# Side-chain changes in a minibinder designed against SecB

The starting design was an 81-residue, three-helix minibinder modelled against a largely hydrophobic surface of SecB, a protein-export chaperone from Gammaproteobacteria.

SecB sequence: MADEAPAANGQAVDPNAPQFAPQAVYVKDVSYEAPGGPRIAPDAANPTINLNLNTSVTDLGGDLKEVVLTVRVEAQAAEKTAWLIELQQAGAFGIRNVPAADAQRLLGIFCPTYLLPYARQVVSDLLSKGGFPPFLLPPVNFEALFNQAAERAQQQQQQPQAPATPVN

Starting binder sequence: NDDEKEEFKEFFERQFDDFLRSLGLSPDFSKEFKKQLMEQFEENFDELYKEYEEYDDGDFGEDALFFFEAFLAILFRVIIQ

The predicted pose of the binder on its target:
């Protein structure tokens, strides 16, 4: 809009109020591999699931941040991969008039929590199309992951060459 | 039914309060953020409850966090539109 906007519904919108909202949700990248199809072996009823999650944030300019929840989930049966899904589930989030510390916690905890159900649906859809039994991404405690990342950064600052830590 | 709607509301408010607490936001921002989200929940209660009924015919027990994450996404999908 090129013109100054009037108050929308008879009550003034406070332009200094903190604003935070999802603006868009989208998949940036997805891969699905099932080398043997859904009938690799008769005993694939209880596969071993390996799940890895990572969150990253990119400044899109203006009041927009992009949060990407990267999901890697693999099912193994009899030492072979039954299926592997890699997914970059993303969202653009508007953030205005939010203190920096609050914004970091919103981006690191709220945003991936918000994105997880979308990622869950993509994984479920791919497995259904692949002819596999249902698998749903479990709930994730992103507060714990956020705190662990902060602890690792603090330890690396205090130890010049810390031993390699497991990637989660 | 009315008993299930009240259970849904109580479940959502508990999970929402716990989630907001886990965010660790400053008190002033947290209060304002909660106020805005609760207004959206109240304005959209019927649609949120209808989506809930289509998602789950079961108990809120051990799957509570799983369902809360789904409802959070539904809530903001409604707001974005």
């Amino acid at each position: 809009m090129a013109d100054e906007a009037p108050a929308a519904n008879g009550q003034a919108v406070d332009p200094n109020a903190p604003q935070f909202a999802p603006q868009a949700v989208y998949v940036k990248d997805v891969s699905y591999e099932a080398p043997g199809g859904p009938r690799i072996a008769p005993d694939a009823a209880n596969p071993t699931i390996n799940l890895n999650l990572n969150t990253s944030v990119t400044d899109l300019g203006g009041d927009l941040k992009e949060v990407v929840l990267t999901v890697r989930v693999e099912a193994q049966a009899a030492e072979k991969t039954a299926w592997l899904i890699e997914l970059q589930q993303a969202g653009a989030f508007g953030i205005r008039n939010v203190p920096a510390a609050d914004a970091q916690r919103l981006l690191g905890i709220f945003c991936p929590t918000y994105l997880l159900p979308y990622a869950r649906q993509v994984v479920s859809d791919l497995l259904s199309k692949g002819g596999f039994p249902p698998f749903l991404l479990p709930p994730v405690n992103f507060e714990a992951l956020f705190n662990q990342a902060a602890e690792r950064a603090q330890q690396q600052q205090q130890q010049p060459q810390a031993p390699a830590t497991p990637v989660n | 039914n009315d008993d299930e709607k009240e259970e849904f509301k109580e479940f959502f408010e508990r999970q929402f309060d716990d989630f907001l607490r886990s965010l660790g936001l400053s008190p002033d921002f947290s209060k304002e953020f909660k106020k805005q989200l609760m207004e959206q929940f109240e304005e959209n209660f019927d649609e949120l409850y209808k989506e809930y009924e289509e998602y789950d015919d079961g108990d809120f027990g051990e799957d509570a966090l799983f369902f809360f994450e789904a409802f959070l996404a539904i809530l903001f999908r409604v707001i974005i539109q």

The binder's first helix lay against SecB I109, F110 and T113, and the following loop met SecB D102 and L106. Its second helix reached SecB P18, F20 and V98, while its third ran from SecB P139 and R120 across to Y114 and P22.

All structures were predicted, and every effect on binding was judged from a computer model of the interface, without measurement. Each candidate was compared with the reference, the best design up to that point. All changes were in the binder.

1. L25D+F29M+E69F. Loop residue L25 touched SecB D102 and L106, F29 in the second helix touched P18, V98, D102 and L106, and E69 in the third formed a salt bridge with R120 and touched P139. Predicted affinity fell sharply, and the candidate could not be placed reliably. Aspartate beside SecB D102 probably introduced repulsion, and phenylalanine could not pair with R120, although neither effect was isolated.

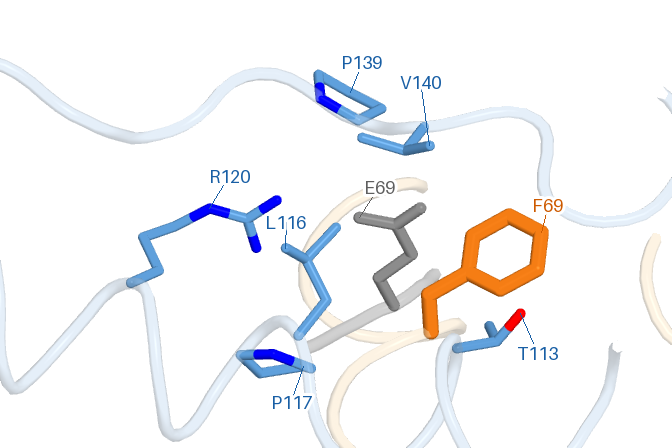
E69F overlaid on the reference pose near SecB P117, R120 and P139, with the old side chain gray, the new one orange and target residues blue. The close-ups each come from a single predicted structure, whose polar contacts are dashed; some don't hold up in repeat predictions, and the text doesn't count them.

2. L23P+G24M+E32D. L23, ending the first helix, rested against SecB I109 and F110 and made a backbone hydrogen bond to R105. G24 grazed R105, and E32 had no consistent contact. The combination was computed to be strongly unfavorable, leaving the binding mode uncertain. Proline may have distorted the helix end, and replacing glycine may have strained the adjoining turn.

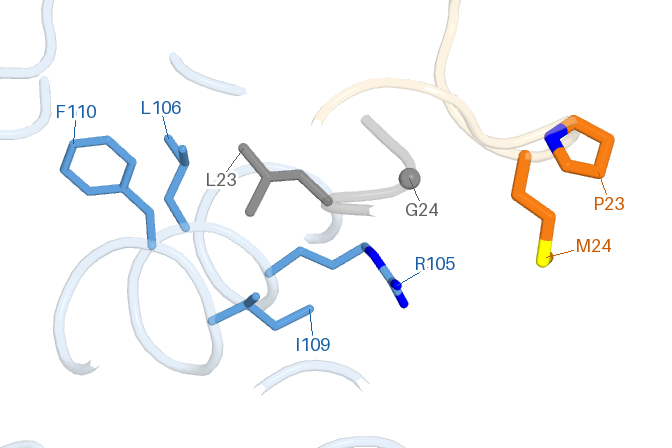
L23P+G24M overlaid on the reference pose beside SecB R105, L106, I109 and F110.

3. F19L+L25Q+Q36M. F19 in the first helix contacted SecB F110 and T113, L25 contacted D102 and L106, and Q36 made no lasting contact. Computed binding went down steeply, and no dependable pose emerged. A smaller residue at 19 and a polar one at 25 plausibly weakened the hydrophobic cover over SecB F110 and L106.

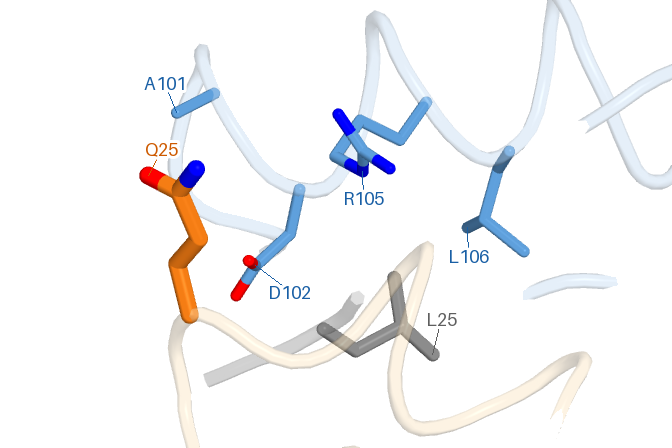
L25Q near SecB D102, R105 and L106.

4. L23Y+F33V+L72A. Binder L23, F33 and L72, one from each helix, converged on SecB F110. L23 also met R105 and I109, and F33 met F20 and L106. These changes were predicted to destabilize the complex severely, and its geometry was unresolved. Valine and alanine probably left a gap around F110, while tyrosine may have been too bulky for position 23.

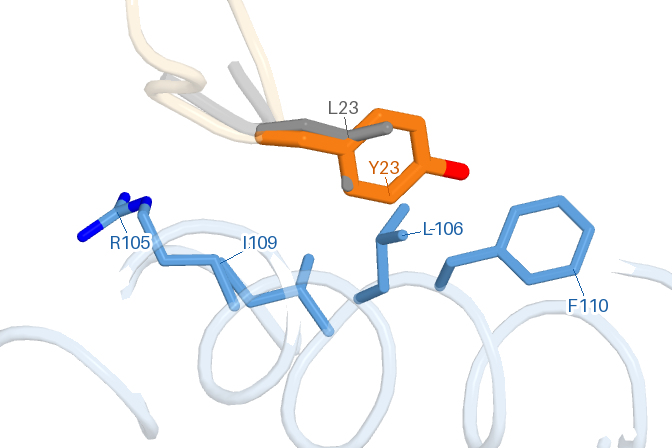
L23Y beside SecB R105, L106, I109 and F110.

5. F29Q+F33Y+L65A. F29 and F33 together covered the SecB patch that includes P18, F20, V98 and L106, and L65 in the third helix touched P139. A large fall in predicted affinity followed, with no trustworthy placement. The likely costs were an amide and a hydroxyl on a mostly nonpolar patch, and a shorter reach toward P139.

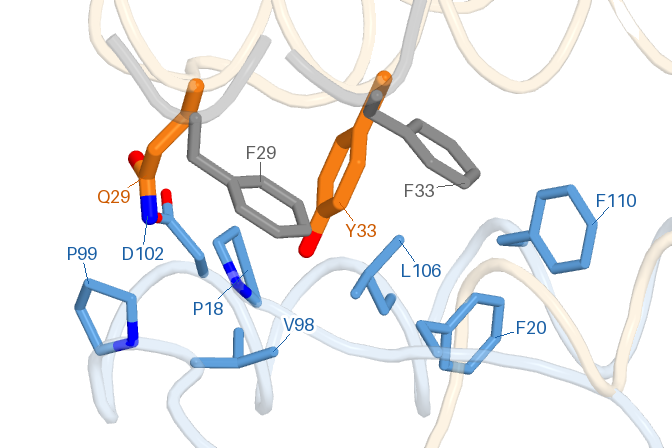
F29Q+F33Y overlaid on the reference pose among SecB P18, F20, V98, L106 and F110.

6. F33T+F66V+E69Q. F33 lay on SecB F20, L106 and F110. F66 and E69 both touched P139 and met R120, the glutamate through its salt bridge. Computed binding dropped far below the reference, and the model did not settle on a pose. Replacing the rings with short branched side chains and neutralizing the partner of R120 could each have contributed.

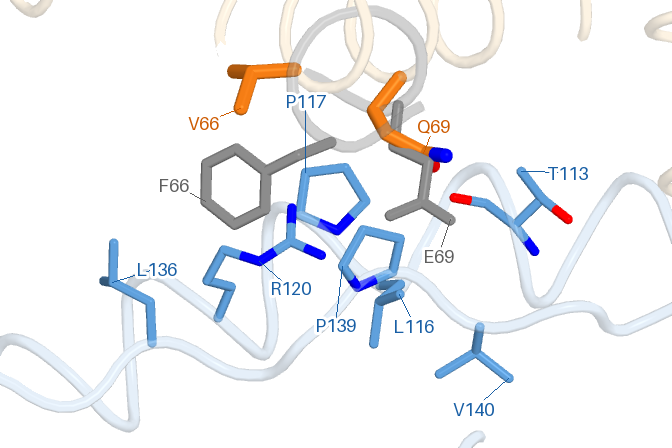
F66V+E69Q overlaid on the reference pose near SecB P117, R120 and P139.

7. S26N. Loop residue S26 hydrogen-bonded to SecB D102 through both backbone and side chain. Predicted affinity fell. Asparagine retained only the backbone bond, suggesting that the short serine hydroxyl was better placed to reach the carboxylate.

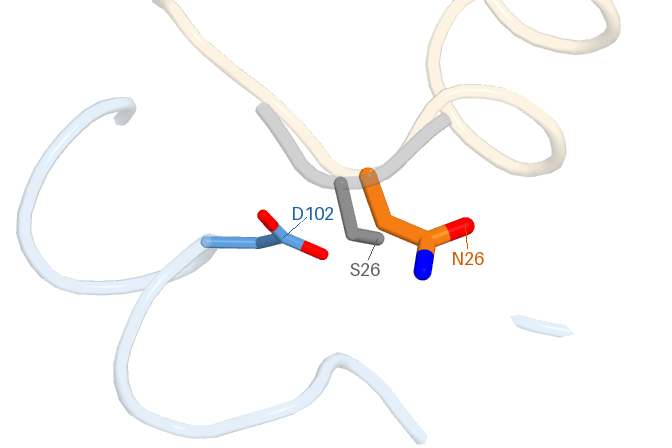
S26N next to SecB D102.

8. L37M. L37, in the second helix, had no persistent contact with SecB. The change was computed to be favorable, and the candidate became the reference. M37 also stayed off the target, but binder F76 gained a backbone hydrogen bond to SecB Y114, and binder V78 now touched P22 and Q23. The effect was presumably indirect, perhaps through adjusted packing of the binder's helices.

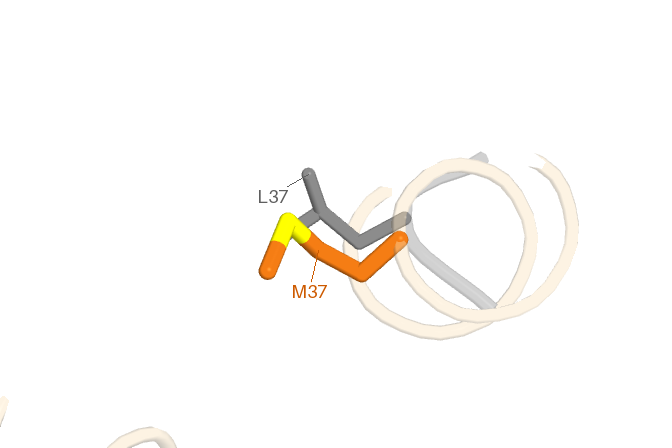
L37M, with no SecB residue close enough to be drawn.

9. L23F+F29M+E43Y. L23 met SecB R105, I109 and F110, F29 met P18, V98, D102 and L106, and E43 in the second helix lay outside the interface. Computed binding went down. F23 kept the leucine's contacts and Y43 made none, but M29 no longer reached L106. Binder S22 also lost its contact with SecB E143 and a backbone hydrogen bond to R105. The larger ring at 23 may have displaced the helix end, though it was not tested alone.

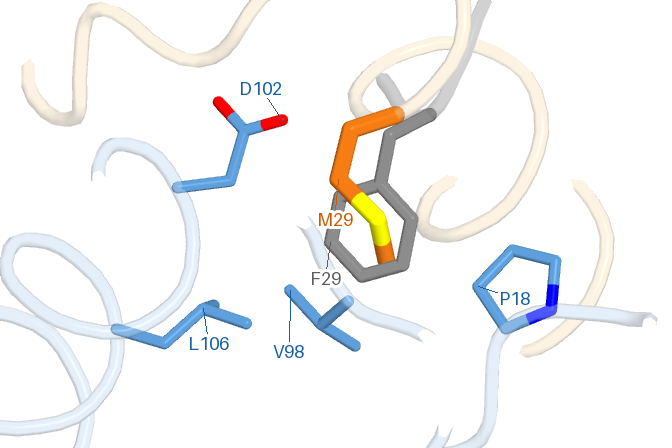
F29M among SecB P18, V98, D102 and L106.

10. E32L+F33M+E69D. E32 had no regular partner, F33 touched SecB F20, L106 and F110, and E69 paired with R120 while touching P117 and P139. Predicted affinity rose, and all three changes were carried forward. In a shifted pose, L32 reached SecB P18, M33 kept the ring's contacts, and D69 kept the salt bridge and P117 but left P139. The backbone hydrogen bond to R105 from binder S22 gave way to one from G24, and V78 lost P22 and Q23. Added nonpolar contact with the charge pair preserved may explain the gain, but no single change could be credited.

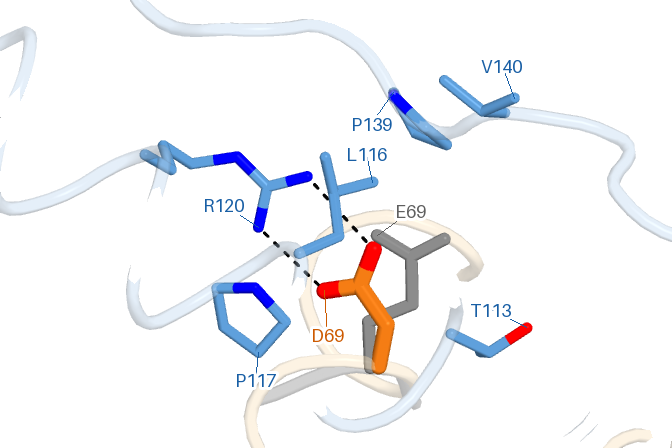
E69D near SecB P117, R120 and P139.

11. F66T. The F66 ring lay against SecB R120 and P139. Its replacement was predicted to destabilize the complex. Threonine only brushed R120 and missed P139, and binder G24 lost its hydrogen bond to R105. A large flat side chain was apparently needed to span the arginine and proline.

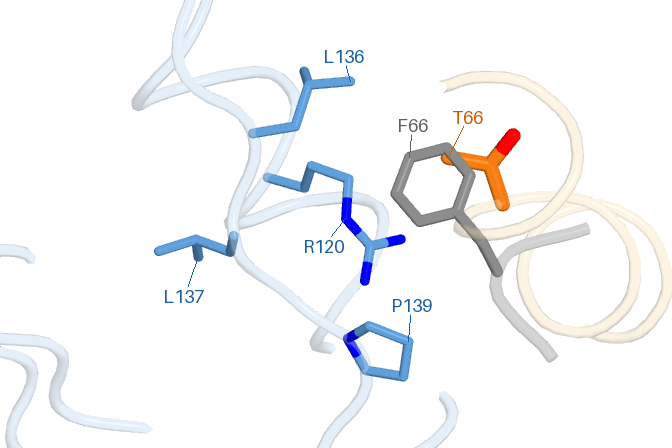
F66T near SecB R120, L137 and P139.

12. L23M+F45L+D63T. L23 contacted SecB R105, I109 and F110, whereas F45 in the second helix and D63 in a loop had no stable partner on the target. The set was computed to be highly unfavorable. M23 kept its contacts and added SecB L106, L45 and T63 made none, and binder L32 lost P18. The contacts did not explain so large a fall, and the changes at 45 or 63 may have disturbed the binder's own structure.

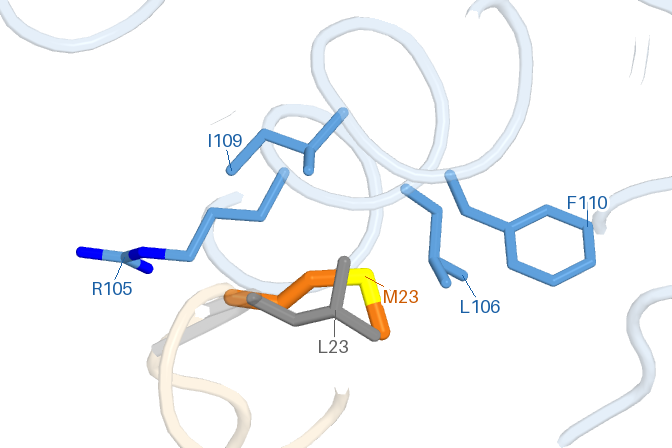
L23M beside SecB R105, L106, I109 and F110.

13. F19L. F19 touched SecB F110 and T113. With this change alone, computed binding went down. Leucine kept F110 but lost T113, and binder L32 came away from P18. The ring's greater reach seemed to matter, so this change may have accounted for part of the fall in candidate 3.

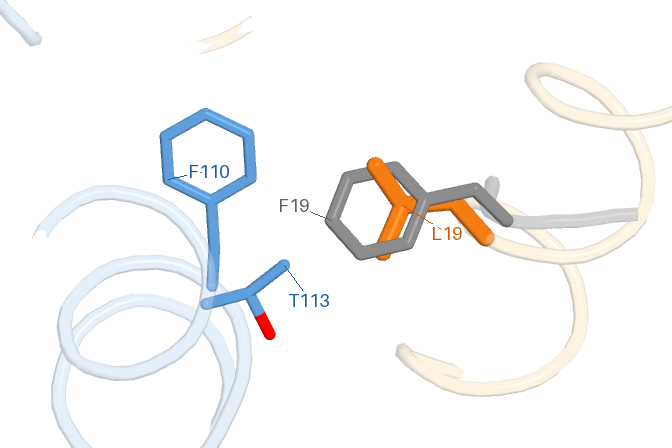
F19L beside SecB F110 and T113.

14. L23M+F29M+F41L. L23 met SecB R105, I109 and F110, F29 met P18, V98, D102 and L106, and F41 in the second helix was clear of the target. Together the changes were predicted to stabilize the complex, giving a new reference. M23 kept the same partners, M29 gave up only P18, and L41 made no contact. Binder V78 regained SecB P22 and Q23, while G24 lost its bond to R105. Both methionines had appeared in poorer candidates, so their value may depend on context, or the gain may have come from F41L.

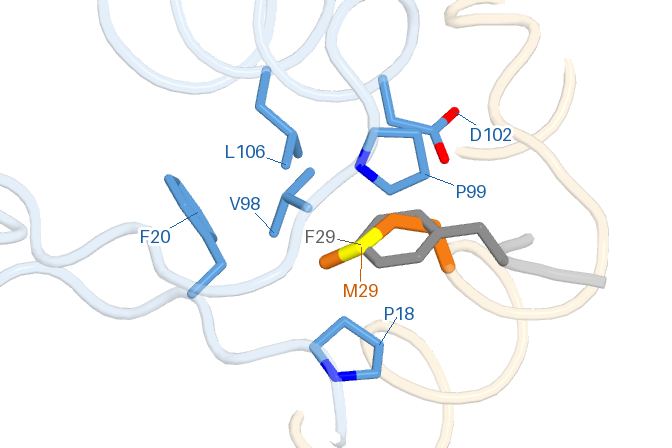
F29M near SecB P18, V98, D102 and L106.

15. Y49F. Y49, in the second helix, did not engage SecB. Predicted affinity was essentially unchanged, and the reference was retained. F49 made no contact either, suggesting that the hydroxyl mattered little.

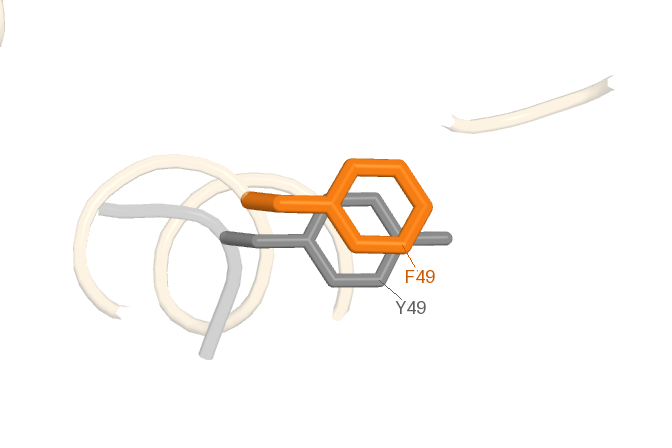
Y49F, with no SecB residue within drawing range.

16. M23L+F66E+A73G. M23 met SecB R105, I109 and F110. In the third helix, F66 covered R120, P138 and P139, and A73 touched P117 and Y118. The candidate was computed to be unfavorable. L23 kept the same contacts, but E66 formed no lasting interaction despite the nearby arginine, and G73 was left with a backbone hydrogen bond to Y118. Binder D69 lost SecB P117, while L65 gained N141 and L72 gained T113 and Y114. Loss of the ring was a likely cause, as in candidate 11, and glycine may also have loosened the helix.

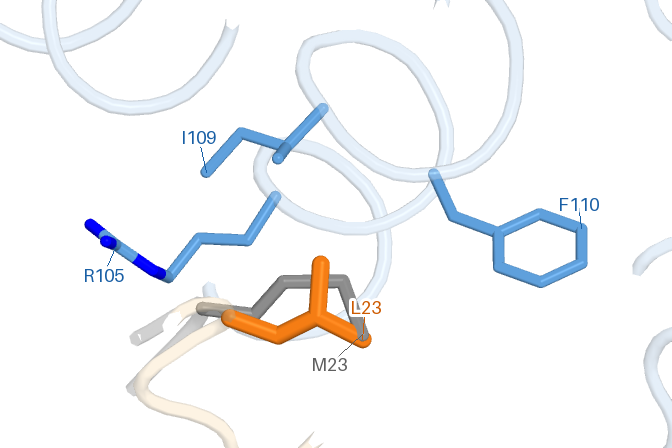
M23L beside SecB R105, I109 and F110.

Candidate 14 was the best design overall, carrying L23M+F29M+E32L+F33M+L37M+F41L+E69D. Its interface was modelled with confidence, and its predicted affinity was far above that of the start.

Final binder sequence: NDDEKEEFKEFFERQFDDFLRSMGLSPDMSKLMKKQMMEQLEENFDELYKEYEEYDDGDFGEDALFFFDAFLAILFRVIIQ

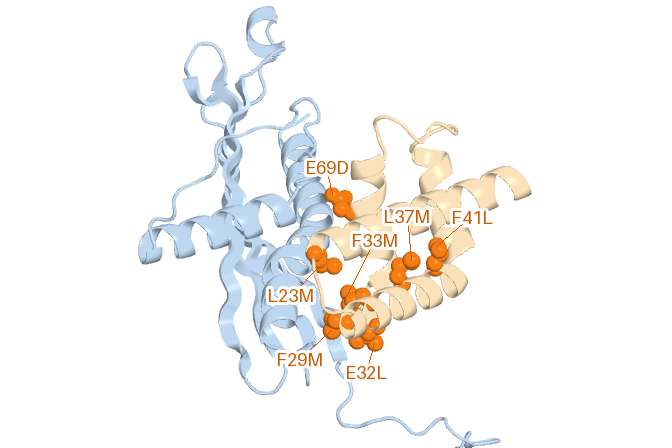
The final complex, with SecB pale blue, the binder pale orange and side chains that differ from the start as orange spheres.

The predictions favored broad hydrophobic cover of SecB F20, L106, I109 and F110, supplied by binder F19, L25, L72 and F76 and by methionines at 23, 29 and 33, with L32 reaching SecB P18. They also favored an acidic residue at binder position 69 to pair with SecB R120. Single changes gave the clearest evidence, supporting phenylalanine at 19 against SecB F110 and T113, phenylalanine at 66 across R120 and P139, serine at 26 for D102, and methionine at 37 away from the interface. On the weaker evidence of combined changes, the predictions argued against proline or aromatic residues at 23, polar residues at 25 and 29, short or hydroxyl-bearing side chains at 33, trimming 65, 72 or 73, and removing the charge at 69.